Interviewer: What surface of the target does the binder cover?

Designer: The target is a glyoxalase from a Chloroflexaceae bacterium. The modelled site takes in a helix, the loop leading into it and neighbouring strands, with a mixture of aromatic, aliphatic and charged side chains.

Interviewer: The target's sequence is: MFNRITHTTVVVSDQDEALSFYVDKLGFEKHSDAPMGPKERWVTVNIPGDDLELVLMAPDWYTEDQEVIAYRKQLIGRNSVVVAVDDCRAAYETLRERGVLFAYEPTERDYGIEAVAKDPFGNDIVIIQARALA

The binder is a nanobody, numbered sequentially along its chain, and it starts as: QVQLVESGGGSVQPGESLRLSCQASGRTSSIISMAWYRQAPGKQRELVARILSDGTLKYGDSAWGRFTISRDNTRNTVYLQMTSLNVEDTAVYYCNGRVLLSLPPPKTVNYWGRGTQVTVSS

What kind of evidence do we have?

Designer: Every structure and every change in binding here is computed by a model, not measured. The starting nanobody, our current lead, has no reliable position on the target, so its residues have no known contacts.

Interviewer: Trial 1 pairs p.Ile31Thr in the binder's CDR1 loop with p.Leu52Tyr in CDR2. What happens?

Designer: Predicted affinity falls. Both mutations add a hydroxyl group where there was only hydrocarbon, but the binder's placement stays uncertain, so no contact explains the loss.

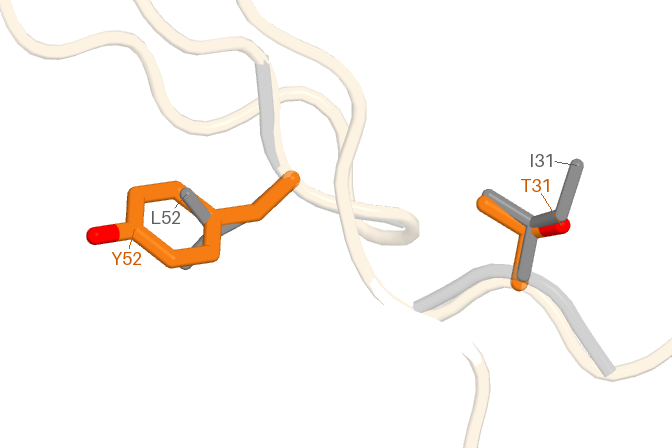
Here p.Leu52Tyr and p.Ile31Thr appear with the old binder laid onto the new pose, old side chains gray and new ones orange; target residues would be blue, but none is near enough. Here and below, any dashes link polar atoms that lie close in one sampled model; a bond that most other predictions lack is treated as absent in the text.

Interviewer: What about p.Asp54Tyr in CDR2 with p.Leu103Phe in CDR3?

Designer: The calculation disfavors the pair. Aromatic rings can bury plenty of surface when they have somewhere to fit, but these two bring no dependable pose.

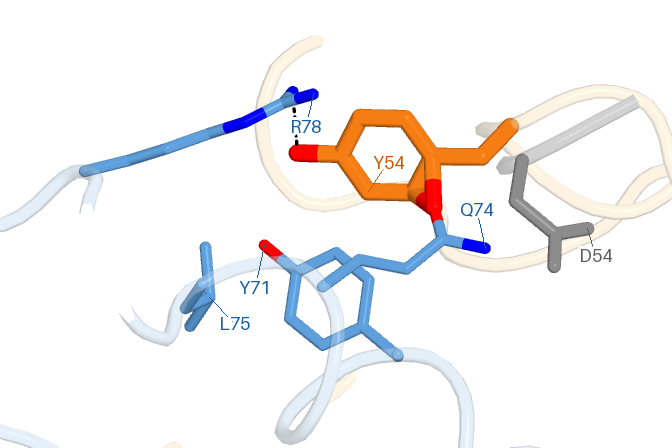
The p.Asp54Tyr site is shown with target Tyr71, Gln74, Leu75 and Arg78, the old binder laid onto the new pose.

Interviewer: And p.Ser29Phe alone, in CDR1?

Designer: It is predicted to destabilize the complex. A small polar side chain becomes a large hydrophobic one, though without a settled pose the cause is unclear.

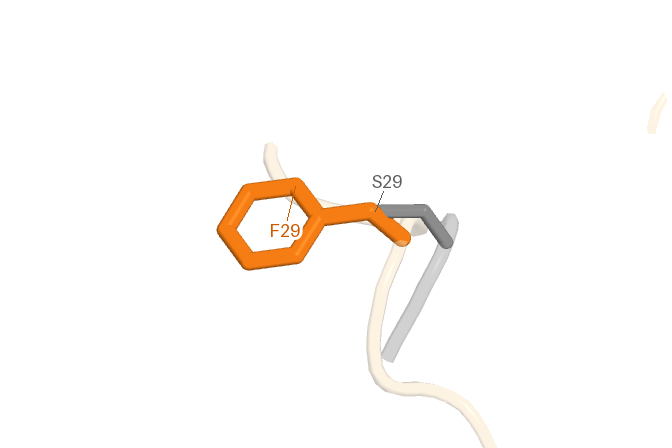
This view shows p.Ser29Phe, with no target residue close enough to draw.

Interviewer: Trial 4 puts a positive charge in CDR1, p.Ser33Lys. How does it fare?

Designer: Predicted affinity drops, and the placement remains unresolved. Lysine may be too long for this position, or its charge unwelcome.

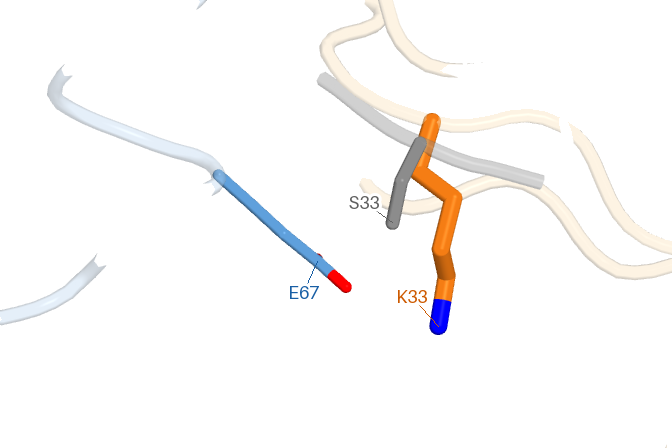
The p.Ser33Lys mutation is drawn beside target Glu67.

Interviewer: Next, p.Leu52Tyr comes with p.Pro106Leu in CDR3. What is the result?

Designer: The combination is disfavored by the calculation. Replacing proline generally loosens a loop, but there are no trustworthy contacts to show which mutation is responsible.

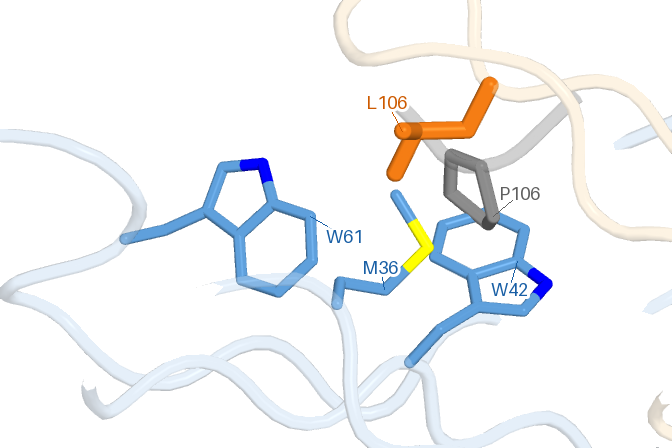
Target Met36, Trp42 and Trp61 appear with p.Pro106Leu, the old binder laid onto the new pose.

Interviewer: What does p.Ser53Phe do by itself in CDR2?

Designer: It lowers predicted affinity. The pose is still doubtful, so I can only suggest that a bulky ring suits this position poorly.

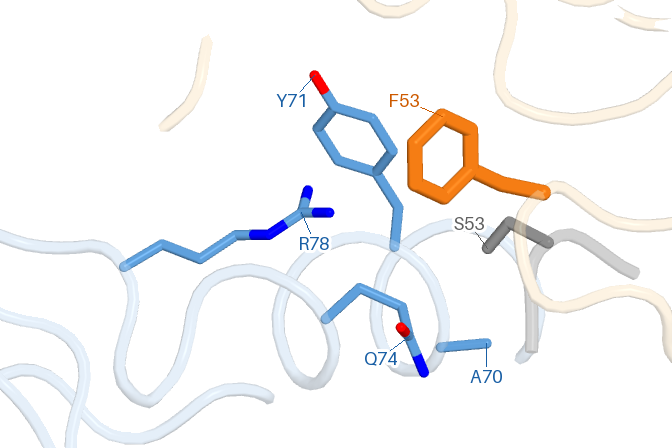
The p.Ser53Phe site is shown with target Ala70, Tyr71, Gln74 and Arg78.

Interviewer: Trial 7 combines p.Ser33Gly in CDR1 and p.Pro106Val in CDR3. What follows?

Designer: Together they are predicted to destabilize the complex, and no clear pose emerges. Both free up the backbone, which might make the loops costlier to order.

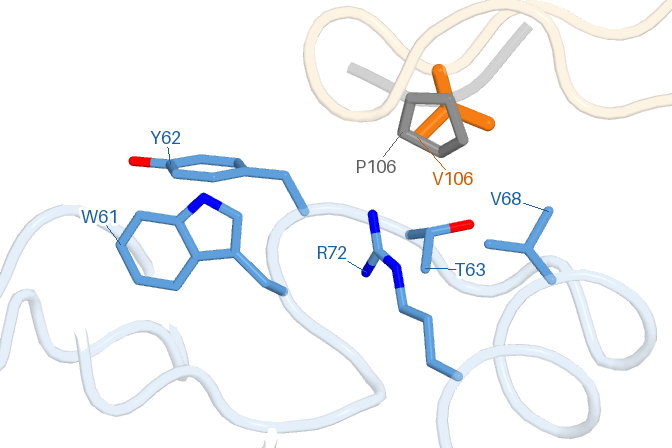
Target Trp61, Tyr62, Thr63, Val68 and Arg72 are drawn around p.Pro106Val.

Interviewer: How about two CDR2 neighbours, p.Leu52Phe and p.Ser53Glu?

Designer: Predicted affinity goes down. The loop gains a ring and a negative charge at once, and with the placement uncertain I cannot separate their effects.

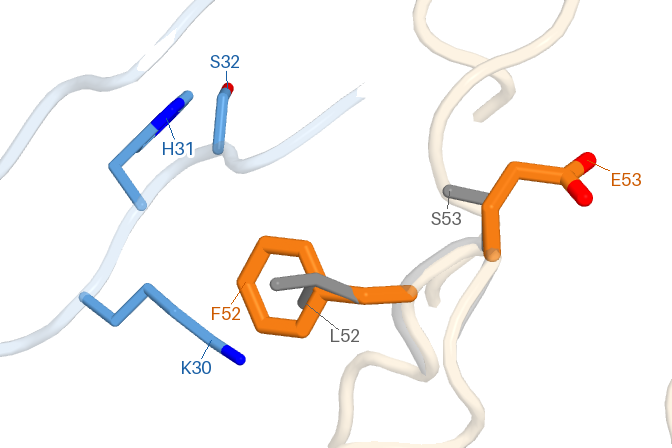
Both p.Leu52Phe and p.Ser53Glu appear with target Lys30, His31 and Ser32, the old binder laid onto the new pose.

Interviewer: And p.Leu52Ser in CDR2 with p.Leu100Ser in CDR3?

Designer: The calculation disfavors them, again without a firm pose. Losing two leucines may remove useful hydrophobic surface. The starting sequence remains the current lead.

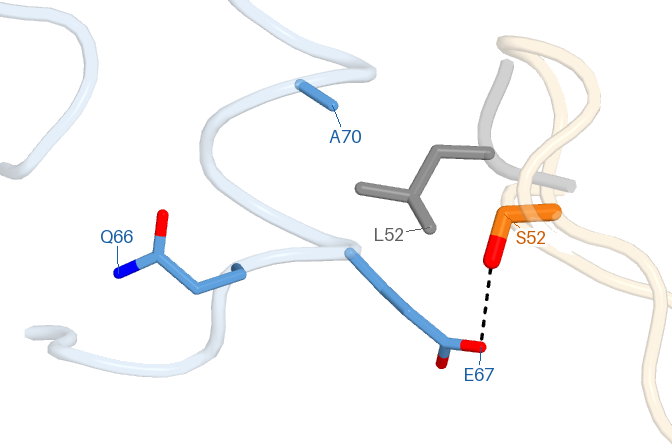
The p.Leu52Ser mutation is shown near target Gln66, Glu67 and Ala70.

Interviewer: Trial 10 makes p.Leu52Ile and p.Ser53Ala in CDR2, where the old residues have no assignable contacts. What happens?

Designer: Predicted affinity rises, and both mutations enter the current lead. There is now a credible pose on the target's helix: binder Ile52 rests against target Glu67, and binder Ala53 against target Tyr71.

Isoleucine can lie along the hydrocarbon stem of a glutamate, while alanine offers a tyrosine ring a small nonpolar partner. Compact aliphatic groups may fit here better than the aromatic and polar replacements tried earlier, although neither mutation can take the credit alone.

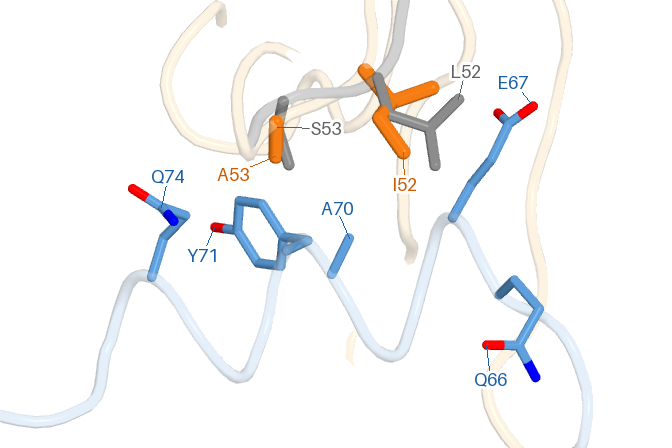
Target Gln66, Glu67, Ala70, Tyr71 and Gln74 are drawn with p.Ser53Ala and p.Leu52Ile.

Interviewer: In that lead, binder Ser33 hydrogen-bonds to target Glu67, and binder Asp54 sits against target Ala70. What do p.Ser33Val and p.Asp54Tyr do?

Designer: Predicted affinity falls sharply, and the pose becomes unreliable. Valine has no hydroxyl to offer the glutamate, and tyrosine may crowd the helix. Either could be responsible, though designs with lysine or glycine at binder position 33 also lose ground, consistent with a preference for serine.

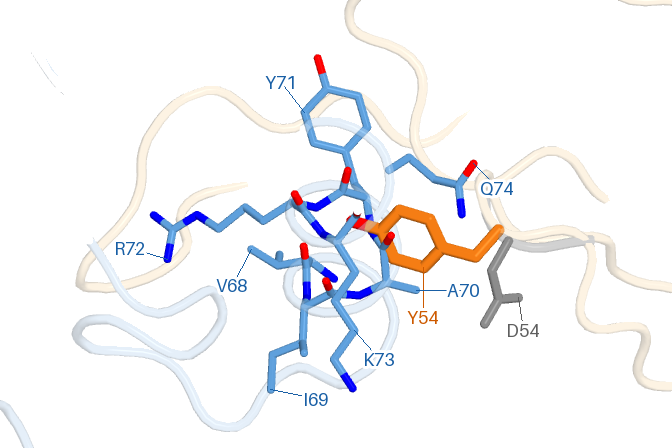
The p.Asp54Tyr site appears with target Val68 through Gln74, the variant laid onto the earlier design's pose.

Interviewer: Binder Ile32 in CDR1 touches target Glu67, Val68 and Tyr71. What about p.Ile32Pro?

Designer: It is strongly disfavored by the calculation, and the binder loses its defined placement. Here a single mutation accounts for the loss. Proline probably cannot fill the space isoleucine occupies along the helix, and its ring may also bend CDR1 out of shape.

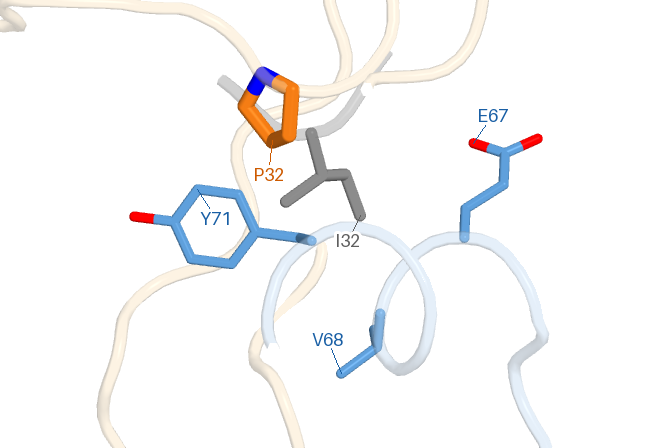
Target Glu67, Val68 and Tyr71 are shown with p.Ile32Pro, the variant laid onto the earlier design's pose.

Interviewer: Trial 13 joins p.Asp54Tyr, beside target Ala70, with p.Arg98Lys in CDR3. That arginine forms salt bridges with target Asp65 and Glu67. How does the pair do?

Designer: It is predicted to destabilize the complex greatly, leaving no dependable pose, so the current lead stands. Lysine keeps the charge but lacks arginine's broad guanidinium group, which may be needed to span two carboxylates. However, every design carrying p.Asp54Tyr fares worse, and neither mutation is tested alone.

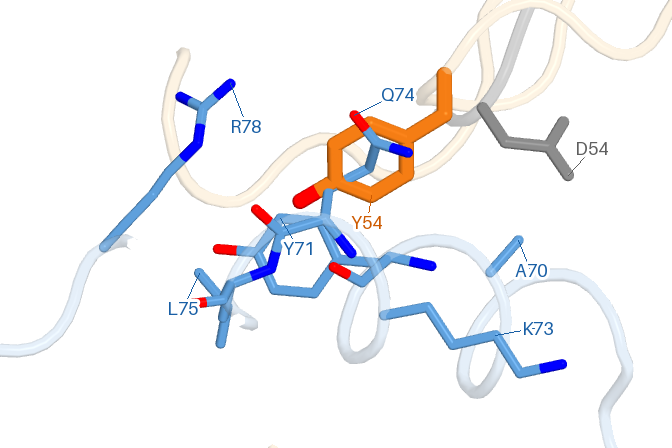
The p.Asp54Tyr site is drawn with target Ala70, Tyr71, Lys73, Gln74, Leu75 and Arg78, the variant laid onto the earlier design's pose.

Interviewer: Binder Pro105 in CDR3 only grazes target Tyr62. What comes of p.Pro105Asn?

Designer: Predicted affinity rises by a large margin, and this becomes the current lead. The asparagine itself merely brushes target Arg72, and the main changes are in its neighbours. Binder Leu103 now nestles against target Met57 and Leu75, and its backbone hydrogen-bonds to target Arg72. Binder Pro106 gives up its contact with target Val68.

Removing the middle of three consecutive prolines probably lets the loop settle differently. A residue with little contact of its own can matter through where it holds others.

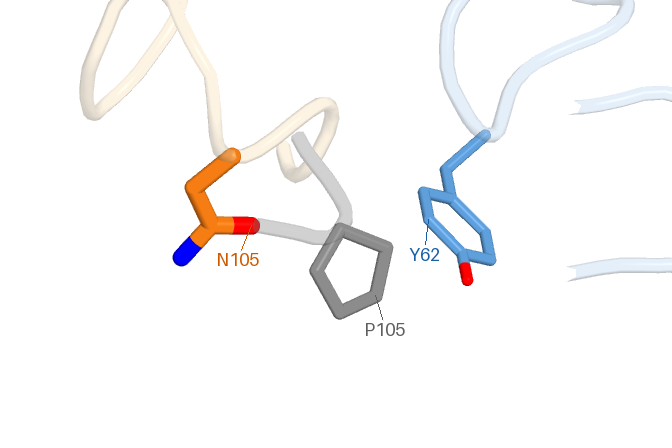
The p.Pro105Asn mutation is shown beside target Tyr62.

Interviewer: Nearby, binder Pro104 has only light contact with target Met57, Trp61 and Arg72, as binder Asn105 does with that arginine. What do p.Pro104Met and p.Asn105Ser give?

Designer: The calculation favors them, and both are kept. Binder Met104 lies against target Trp42, Met57 and Trp61, and binder Ser105 makes a backbone hydrogen bond to target Arg72. Binder Pro106 loses its contact with target Thr63.

Methionine is long and flexible, so it plausibly fills a hydrophobic patch that proline only skims. Serine may help through loop shape, since the bond uses backbone. Their separate contributions are unknown.

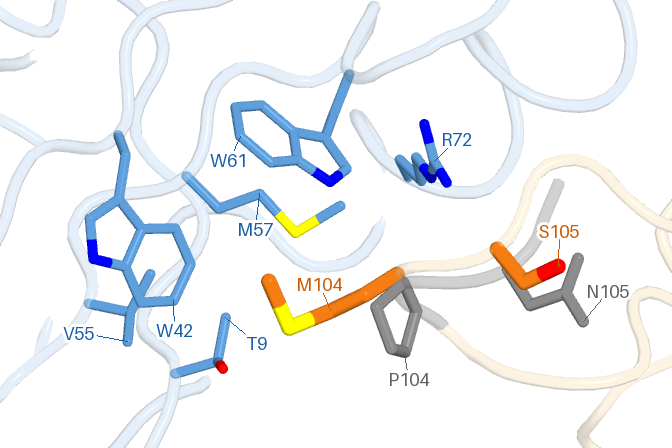
Target Thr9, Trp42, Val55, Met57, Trp61 and Arg72 are drawn with p.Pro104Met and p.Asn105Ser.

Interviewer: Which design is best overall?

Designer: The one carrying p.Leu52Ile, p.Ser53Ala, p.Pro104Met and p.Pro105Ser relative to the start. Its predicted affinity is far higher than the starting nanobody's, though its interface is modelled with only moderate confidence.

Its sequence is: QVQLVESGGGSVQPGESLRLSCQASGRTSSIISMAWYRQAPGKQRELVARIIADGTLKYGDSAWGRFTISRDNTRNTVYLQMTSLNVEDTAVYYCNGRVLLSLMSPKTVNYWGRGTQVTVSS

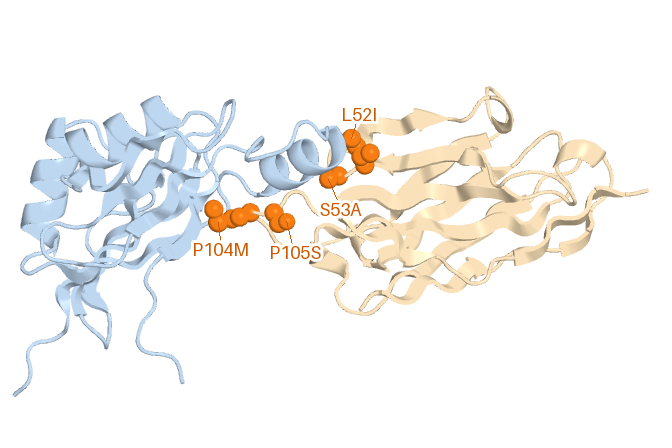
The whole final complex shows the target in pale blue and the binder in pale orange, with side chains that differ from the start as orange spheres.

Interviewer: So what does this target want from a binder?

Designer: The predictions favor aliphatic side chains along the target's helix. Binder Ile32 and Leu100 cover target Val68 and Tyr71, with binder Ile52 and Ala53 fitting alongside. Polar partners surround the target's acidic residues: binder Ser33, Arg50 and Arg98 all engage target Glu67, and Arg98 also reaches target Asp65.

In CDR3, they favor a loop that presents its backbone to target Arg72 at binder positions 103 and 105. That loop also sets binder Leu103 against target Leu75, and a flexible hydrophobic residue, binder Met104, among target Trp42, Met57 and Trp61.

On the binder, they argue against proline at 32 or 105, lysine at 33 and phenylalanine at 29 or 53. Aromatic rings at 52 or 54, valine at 33 and lysine at 98 are also suspect, though that evidence comes only from paired mutations.